Redesigning a minibinder against dTDP-4-dehydrorhamnose 3,5-epimerase

The target was dTDP-4-dehydrorhamnose 3,5-epimerase from the Terrabacteria group.

Target sequence: MKLIKTELDDCYIIEPDKFGDERGYFSPFFIEKQLKDNNINFGAVVQCNRSLSSKGIVRGLHFQKNPKCQAKIVECLNGSVLDVVLDLREGSNTFGKWTSVLLTPENGRQLFVPRGFAHGFVSLEDNTLFQYLVDNDYSKEDEEGILWNDPDLNIDWKLEEYGIDNPILSDKDQNNKMFKDCPIFFKKGEI

Starting binder: MISLKKLQDKIVERLEKILTSSQGKGSNYKEAMATIEVAMRIYKKNPEIQKFLKKYKDFVEKNRKDLENIDKLSEEDVNKIIEKLKKLK

Modelled complex:
């Protein structure tokens, strides 16, 4: 397992080991002990989700508040995504900062999304199959969002580069709060 | 719709950033290839875009060992690779 630091505190790219030859490969893509030994603060796997999206679909930015906050390990099984995360932890050196990571089946990358981060992605191709593991229960009452195109965050979704003229979002995701209007949801060290 | 020049500029900029990243730990090749291959699929029907992307793909493949070991290269060696990359433009 290889870990690559992102620009955001405690947020890592994960590259699982891949063993293979001309016939194909074998890859242990989640090893709890390796995560713990490397101080990746992911709890037990509680739920695994998949989504299928067409090119130009944007989902996010999403998180769950305490007491049902979630860490995530996300990956792309088919197609490609530009994955986006935002640090919502007051007291973090990277509070209010975001970064993006290209996830494809070919680069085999996963992203570890710590508790206290908002998460989203844009599907870059049709038939994009996205999978993620979470370490806490789904809670509708704790669902929250932050506006994907917030003018102060100024997230670069690279839409023009990827030939996406008209991104498509749910009504909920289009109408999330701006970052400036959000309370402090998390304090670093308390989650 | 992105112009050929603007897309080329963005691809070069991203490849330069990958080449100068100390965080890669030998994964810089995978990131560079994924960047190019996704663009090739997106712009599958544009021969001019395919032509320049192939040129950058060949460059990345030629420099695979250096990109897999970027953290072991001197600053001078990295700069030489960057200079070669800029000449493809």
């Amino acid at each position: 397992m290889k870990l690559i630091k992102t620009e955001l505190d405690d947020c890592y790219i994960i590259e699982p080991d891949k063993f293979g030859d001309e016939r194909g490969y074998f890859s242990p893509f989640f090893i709890e002990k390796q995560l713990k030994d490397n101080n990746i603060n992911f709890g037990a796997v509680v739920q695994c989700n998949r989504s299928l999206s067409s090119k130009g679909i944007v989902r996010g930015l999403h998180f769950q508040k305490n007491p049902k906050c979630q860490a995530k390990i996300v990956e792309c099984l088919n197609g490609s995504v530009l994955d986006v995360v935002l640090d919502l932890r007051e007291g973090s050196n990277t509070f209010g900062k975001w970064t993006s990571v290209l996830l494809t089946p070919e680069n085999g990358r996963q992203l570890f999304v710590p508790r206290g981060f908002a998460h989203g992605f844009v599907s870059l191709e049709d038939n994009t199959l996205f999978q993620y593991l979470v370490d806490n229960d789904y809670s509708k009452e704790d669902e929250e969002g932050i506006l994907w195109n917030d003018p102060d965050l100024n997230i670069d979704w690279k839409l023009e580069e990827y030939g996406i003229d008209n991104p498509i979002l749910s009504d909920k995701d289009q109408n999330n709060k701006m970052f400036k209007d959000c309370p402090i949801f998390f304090k670093k060290g308390e989650i | 719709m992105i112009s050929l020049k603007k897309l080329q500029d963005k691809i070069v900029e991203r490849l330069e950033k990958i080449l100068t990243s100390s965080q890669g730990k030998g994964s810089n090749y995978k990131e560079a290839m994924a960047t190019i291959e996704v663009a090739m699929r997106i712009y599958k029907k544009n021969p001019e875009i395919q032509k320049f992307l192939k040129k950058y793909k060949d460059f990345v493949e030629k420099n695979r060992k250096d990109l897999e070991n970027i953290d072991k290269l001197s600053e001078e060696d990295v700069n030489k690779i960057i200079e070669k990359l800029k000449k493809l433009k």

All structures and binding effects described here were predicted by computation, and none was measured in a laboratory.

1. The first candidate, K62E+L67I, changed two residues in the binder's third helix, neither in steady contact with the target. It was predicted to be neutral, so the starting sequence remained the working design. Glu62 and Ile67 did not engage the target either, which probably explains why even a charge reversal was tolerated.

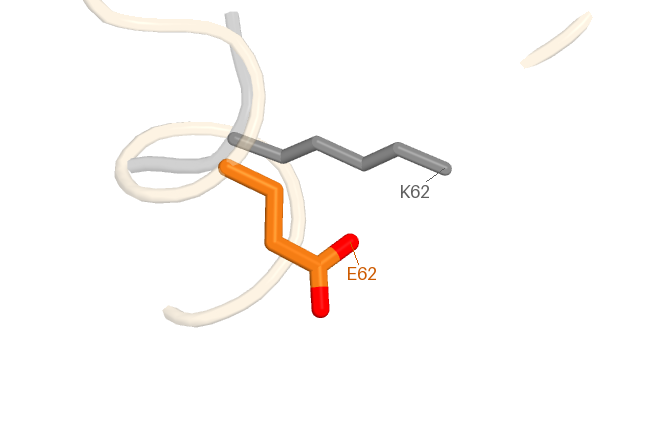
K62E, with no target residue near enough to draw; close-ups show old side chains in gray, new ones in orange and target residues in blue. These views use one predicted model apiece and draw its polar contacts as dashes; only those that persist from model to model count as bonds in the text.

2. I11S+V38W replaced Ile11 in helix 1, which grazed target Glu161, and Val38 in helix 2, which nestled against target Ser80, Leu102 and Tyr162. The candidate scored far below the working design. It could not be placed reliably on the target. Tryptophan may have been too bulky for the valine's space, though the serine could also have contributed.

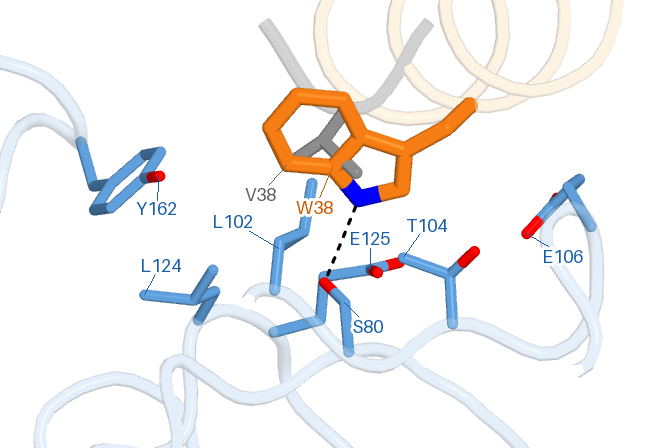
V38W among target residues including Ser80, Leu102 and Tyr162.

3. R14K+T20S altered helix 1. Arg14 formed a salt bridge with target Glu161, hydrogen-bonded to Tyr162 and lay against the like-charged Lys158, while Thr20 had no lasting contact. The calculation found little difference, and the pair was not kept. Lys14 preserved the salt bridge and hydrogen bond, suggesting that either cation could serve. Two links elsewhere, binder Ser27 to target Arg109 and binder Lys30 to target Glu15, disappeared without evident net cost.

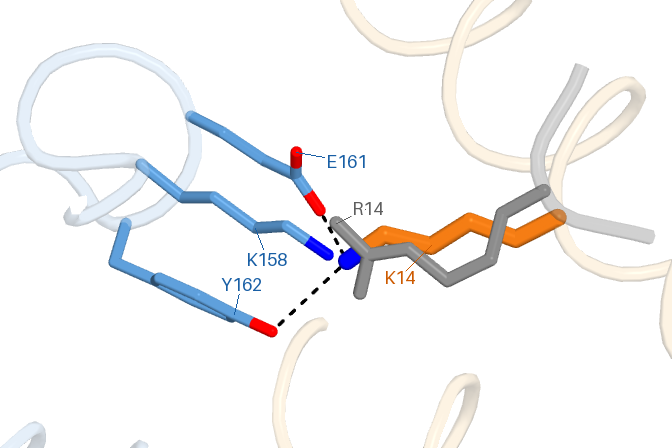
R14K beside target Lys158, Glu161 and Tyr162.

4. R14Y+S27A+V38A changed the salt-bridging Arg14, the packed Val38 and helix 2's Ser27, which hydrogen-bonded to target Glu15 and Arg109. The result was a large predicted loss. No trustworthy binding arrangement emerged, perhaps because three parts of the interface were disturbed together.

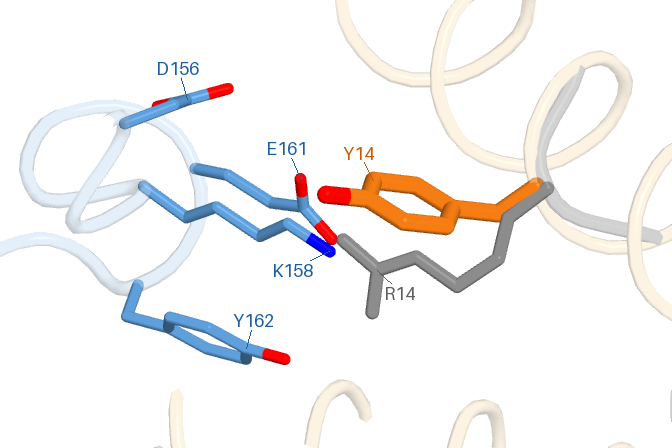
R14Y, laid onto the earlier design's pose, near target Asp156, Lys158, Glu161 and Tyr162.

5. I11R+Y43Q replaced Ile11, on the fringe of target Glu161, and helix 2's Tyr43, which hydrogen-bonded to the backbone of target Glu161 and Gly163. It was predicted to bind far worse. Both new residues bonded to the Glu161 backbone, but the Gly163 bond vanished, as did binder Lys6's salt bridge with target Glu160. Some added packing elsewhere apparently could not compensate.

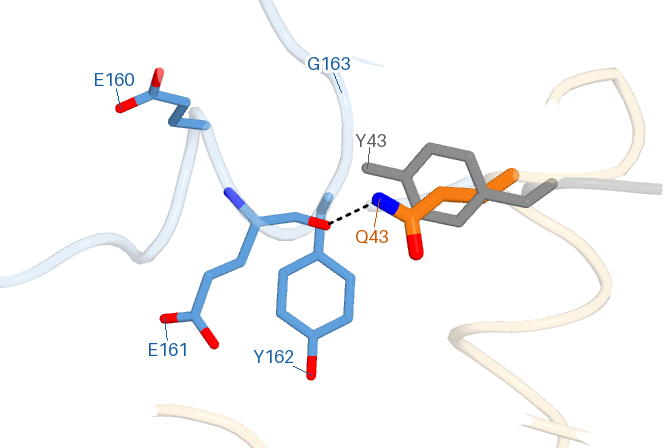
Y43Q beside target Glu160, Glu161, Tyr162 and Gly163.

6. I2A+Y43I shortened Ile2, a loop residue resting against target Glu160, and again removed the backbone-binding tyrosine. The calculation strongly disfavored it. The binder's position was too uncertain to assign contacts. Isoleucine lacks tyrosine's ring and hydroxyl, a plausible cause that could not be separated from the effect of the alanine.

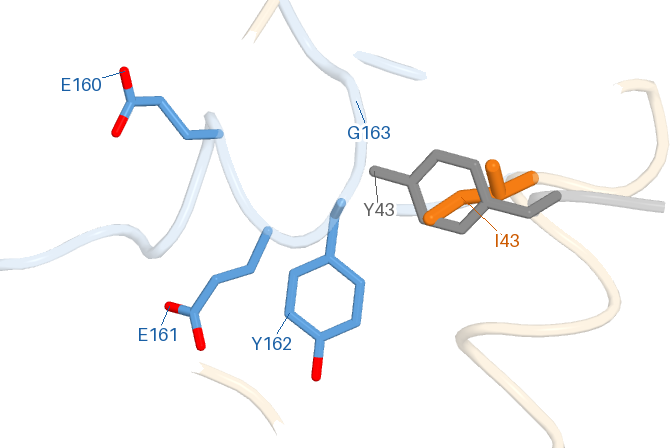
Y43I with the target stretch from Glu160 to Gly163.

7. L4P+G24E changed Leu4 in helix 1, which had no steady partner, and Gly24 in the loop before helix 2, which brushed target Lys2 and Ile4. It was predicted to be beneficial and became the working design. Glu24 formed a salt bridge with target Arg109, which lost its hydrogen bond to binder Ser27. Since Pro4 stayed off the interface, the new charge pair was the likelier source of the gain.

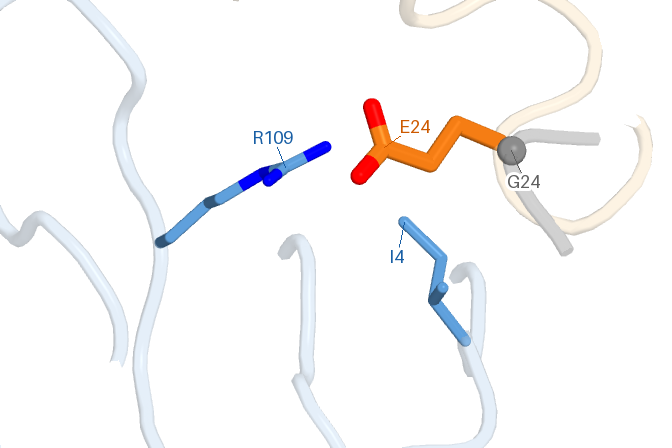
G24E with target Ile4 and Arg109.

8. E31L+R41Y removed two charges from helix 2. Glu31 had leaned on target Arg109 and formed a salt bridge with it, while Arg41 bridged target Glu106 and Glu125. The candidate scored far below the working design. It yielded no dependable complex, consistent with uncharged side chains being poor substitutes in those pairings.

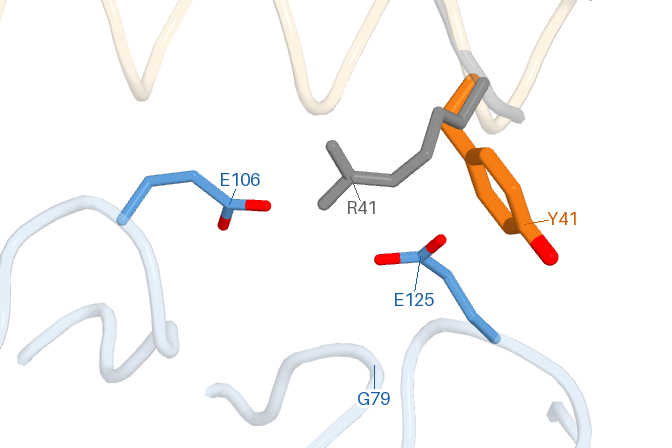
R41Y, laid onto the earlier design's pose, near target Gly79, Glu106 and Glu125.

9. R41K+I42L made conservative replacements at Arg41, the partner of those two target glutamates, and Ile42, which sat against target Tyr162. It was predicted to be strongly deleterious. Lys41 kept both salt bridges and Leu42 added contact with target Leu124, so the local contacts did not explain the result. Helix 2 may have shifted, since binder Ser27, Glu31 and Val38 lost interactions with target Glu15, Arg109 and Ser80, respectively.

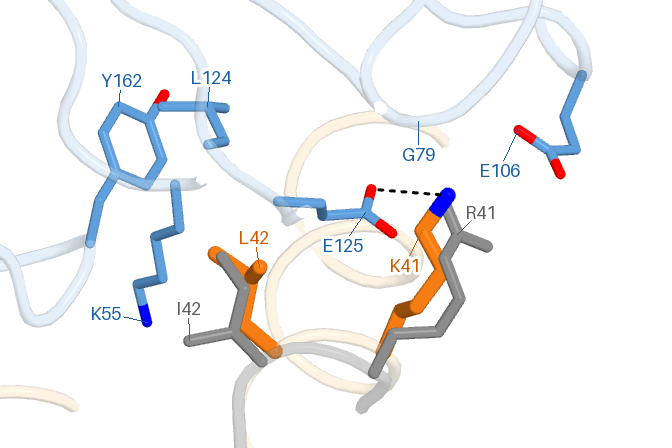
R41K+I42L near target residues including Glu106, Leu124, Glu125 and Tyr162.

10. Y43W+Q50M exchanged the tyrosine bonded to the backbone of target Glu161 and Gly163, along with Gln50, a helix 3 residue outside the interface. It scored above the working design, and both replacements were carried forward. Trp43 kept the Glu161 bond and lay against Gly163, while Met50 found no partner. Binder Leu7 now met target Glu161, and binder Glu24 and Glu31 gained hydrogen bonds to target Lys2 and Asn107, respectively. Tryptophan probably suited this site by combining a hydrogen-bond donor with a broad ring that can cover a glycine.

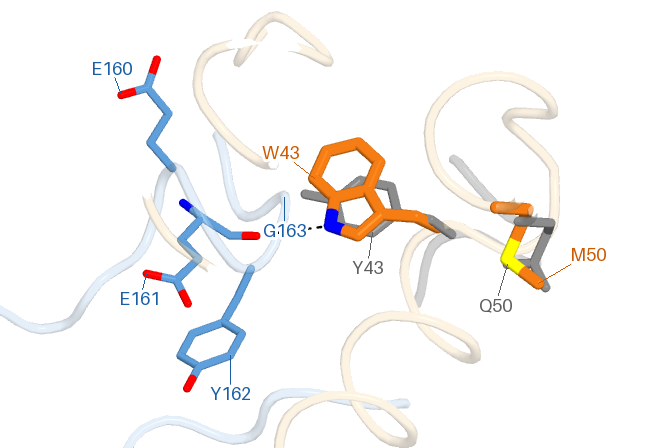
Y43W+Q50M, with target Glu160, Glu161, Tyr162 and Gly163.

11. K30I+W43Y reverted the tryptophan covering target Gly163 and replaced helix 2's Lys30, which paired with target Glu15 and touched Asn107. It was predicted to bind worse. Ile30 still reached Asn107 but could not form the salt bridge. Tyr43 recovered its earlier bonds, while binder Leu7 lost contact with target Glu161. Either replacement could have been responsible.

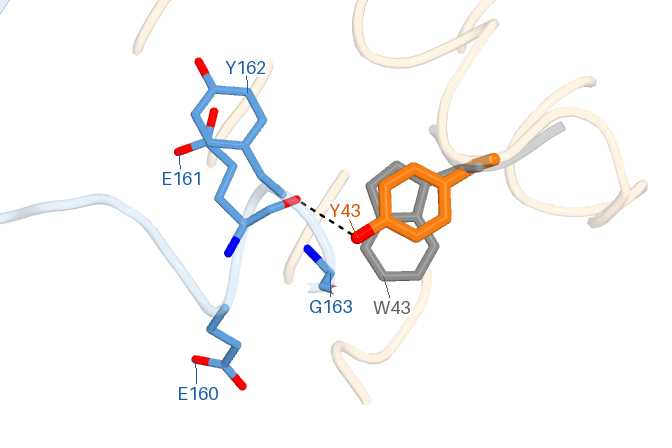
W43Y alongside target residues Glu160 through Gly163.

12. L7N+S27H changed helix 1's Leu7, which rested on target Glu161, and Ser27, by then hydrogen-bonded to target Lys2 and Glu15. A large predicted loss followed. Asn7 bonded to the backbone of target Glu160, and His27 traded serine's bonds for contact with target Ile4. Binder Glu24 and Lys25 also lost their backbone hydrogen bonds to target Lys2, suggesting that the larger histidine displaced the neighboring loop.

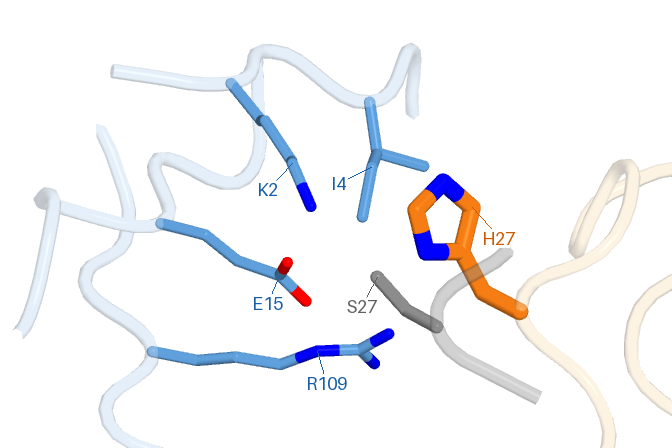
S27H among target Lys2, Ile4, Glu15 and Arg109.

13. E24D+R41E shortened Glu24, the partner of target Arg109 and Lys2, and reversed the charge facing target Glu106 and Glu125. It was heavily disfavored by the calculation. Asp24 touched Lys2 but no longer bridged to Arg109, while binder Glu41 and Glu37 sat near target Glu125 and Glu106, respectively. Lost salt bridges and repulsion between acids probably both mattered.

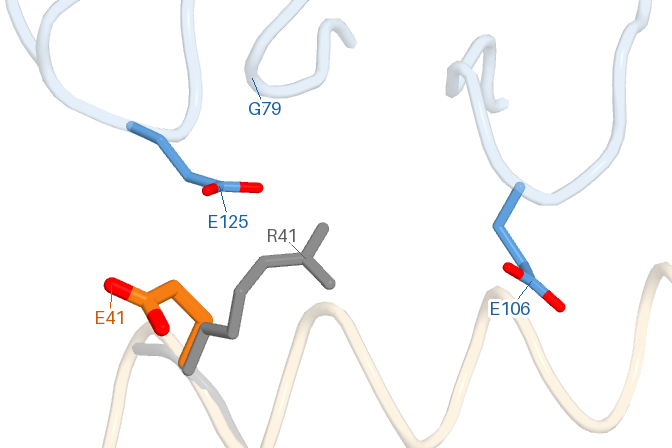
R41E near target Gly79, Glu106 and Glu125.

14. S21D+Q23N+A39H changed two loop residues and Ala39 in helix 2. Gln23 skimmed target Ile4, Lys5 and Thr6, and the other two had no stable contacts. The candidate was predicted to bind better and became the working design. His39 hydrogen-bonded to target Glu161 and pressed against both it and Tyr162. Binder Val38 also regained contact with Tyr162, although binder Lys10 left Glu161. Asp21 and Asn23 remained peripheral, making the histidine the likeliest contributor, though it was never tested alone.

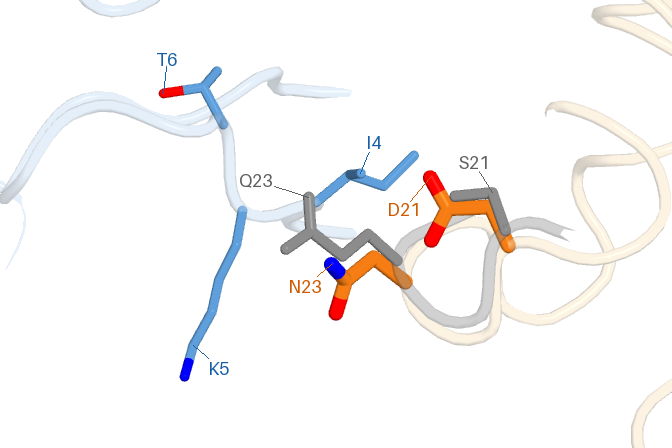
Q23N+S21D, with target Ile4, Lys5 and Thr6.

15. E24W+E31Y put aromatic rings in place of both glutamates paired with target Arg109, of which Glu31 also hydrogen-bonded to target Asn107. The candidate scored below the working design and was dropped. Both rings contacted target Ile4, and Tyr31 also lay against target Asn107 and Arg109 and bonded to Glu15. This apparently did not repay the loss of the salt bridges and of binder Lys30's bond to the Asn107 backbone.

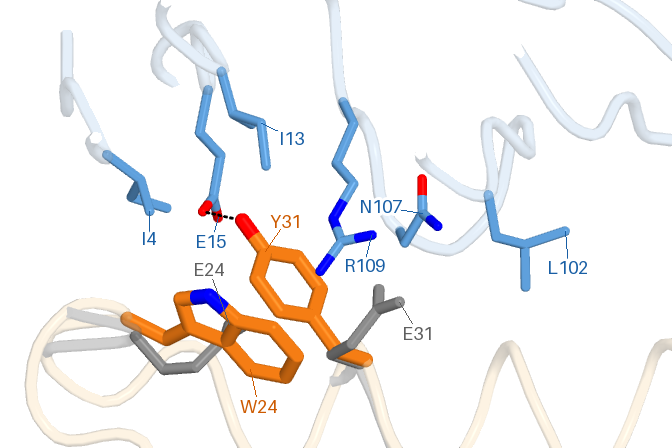
E31Y+E24W among target residues including Ile4, Glu15, Asn107 and Arg109.

The best design was candidate 14, carrying L4P+S21D+Q23N+G24E+A39H+Y43W+Q50M. It was predicted to bind far better than the starting binder, and its interface was modelled with confidence.

Final binder: MISPKKLQDKIVERLEKILTDSNEKGSNYKEAMATIEVHMRIWKKNPEIMKFLKKYKDFVEKNRKDLENIDKLSEEDVNKIIEKLKKLK

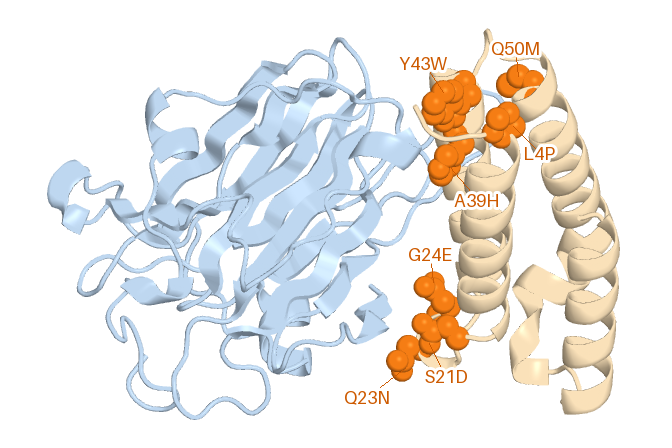
The final complex, with the target in pale blue, the binder in pale orange and side chains that differ from the start as orange spheres.

The predictions favored an interface carried by helix 2, with charges matched to the target. Because replacements always came in groups, the preference at each position is an inference. Glutamates at binder positions 24 and 31 suited target Arg109, and arginine at 41 suited target Glu106 and Glu125. Near target Glu15, the favored designs kept a small hydrogen-bonding serine at 27 and a lysine at 30.

Around target Glu160 to Gly163, the calculation favored compact hydrophobic side chains at binder positions 38 and 42, histidine at 39 and a hydrogen-bonding aromatic at 43, preferably tryptophan. Binder Ile2, Lys6 and Leu7 supported this patch, along with either arginine or lysine at 14.

The predictions argued against combinations that removed the charges at 24, 31 or 41, added bulk at 27 or 38, or took the ring from 43. Even lysine at 41 and aspartate at 24 appeared only in strongly disfavored candidates, so side-chain reach and shape may matter alongside charge.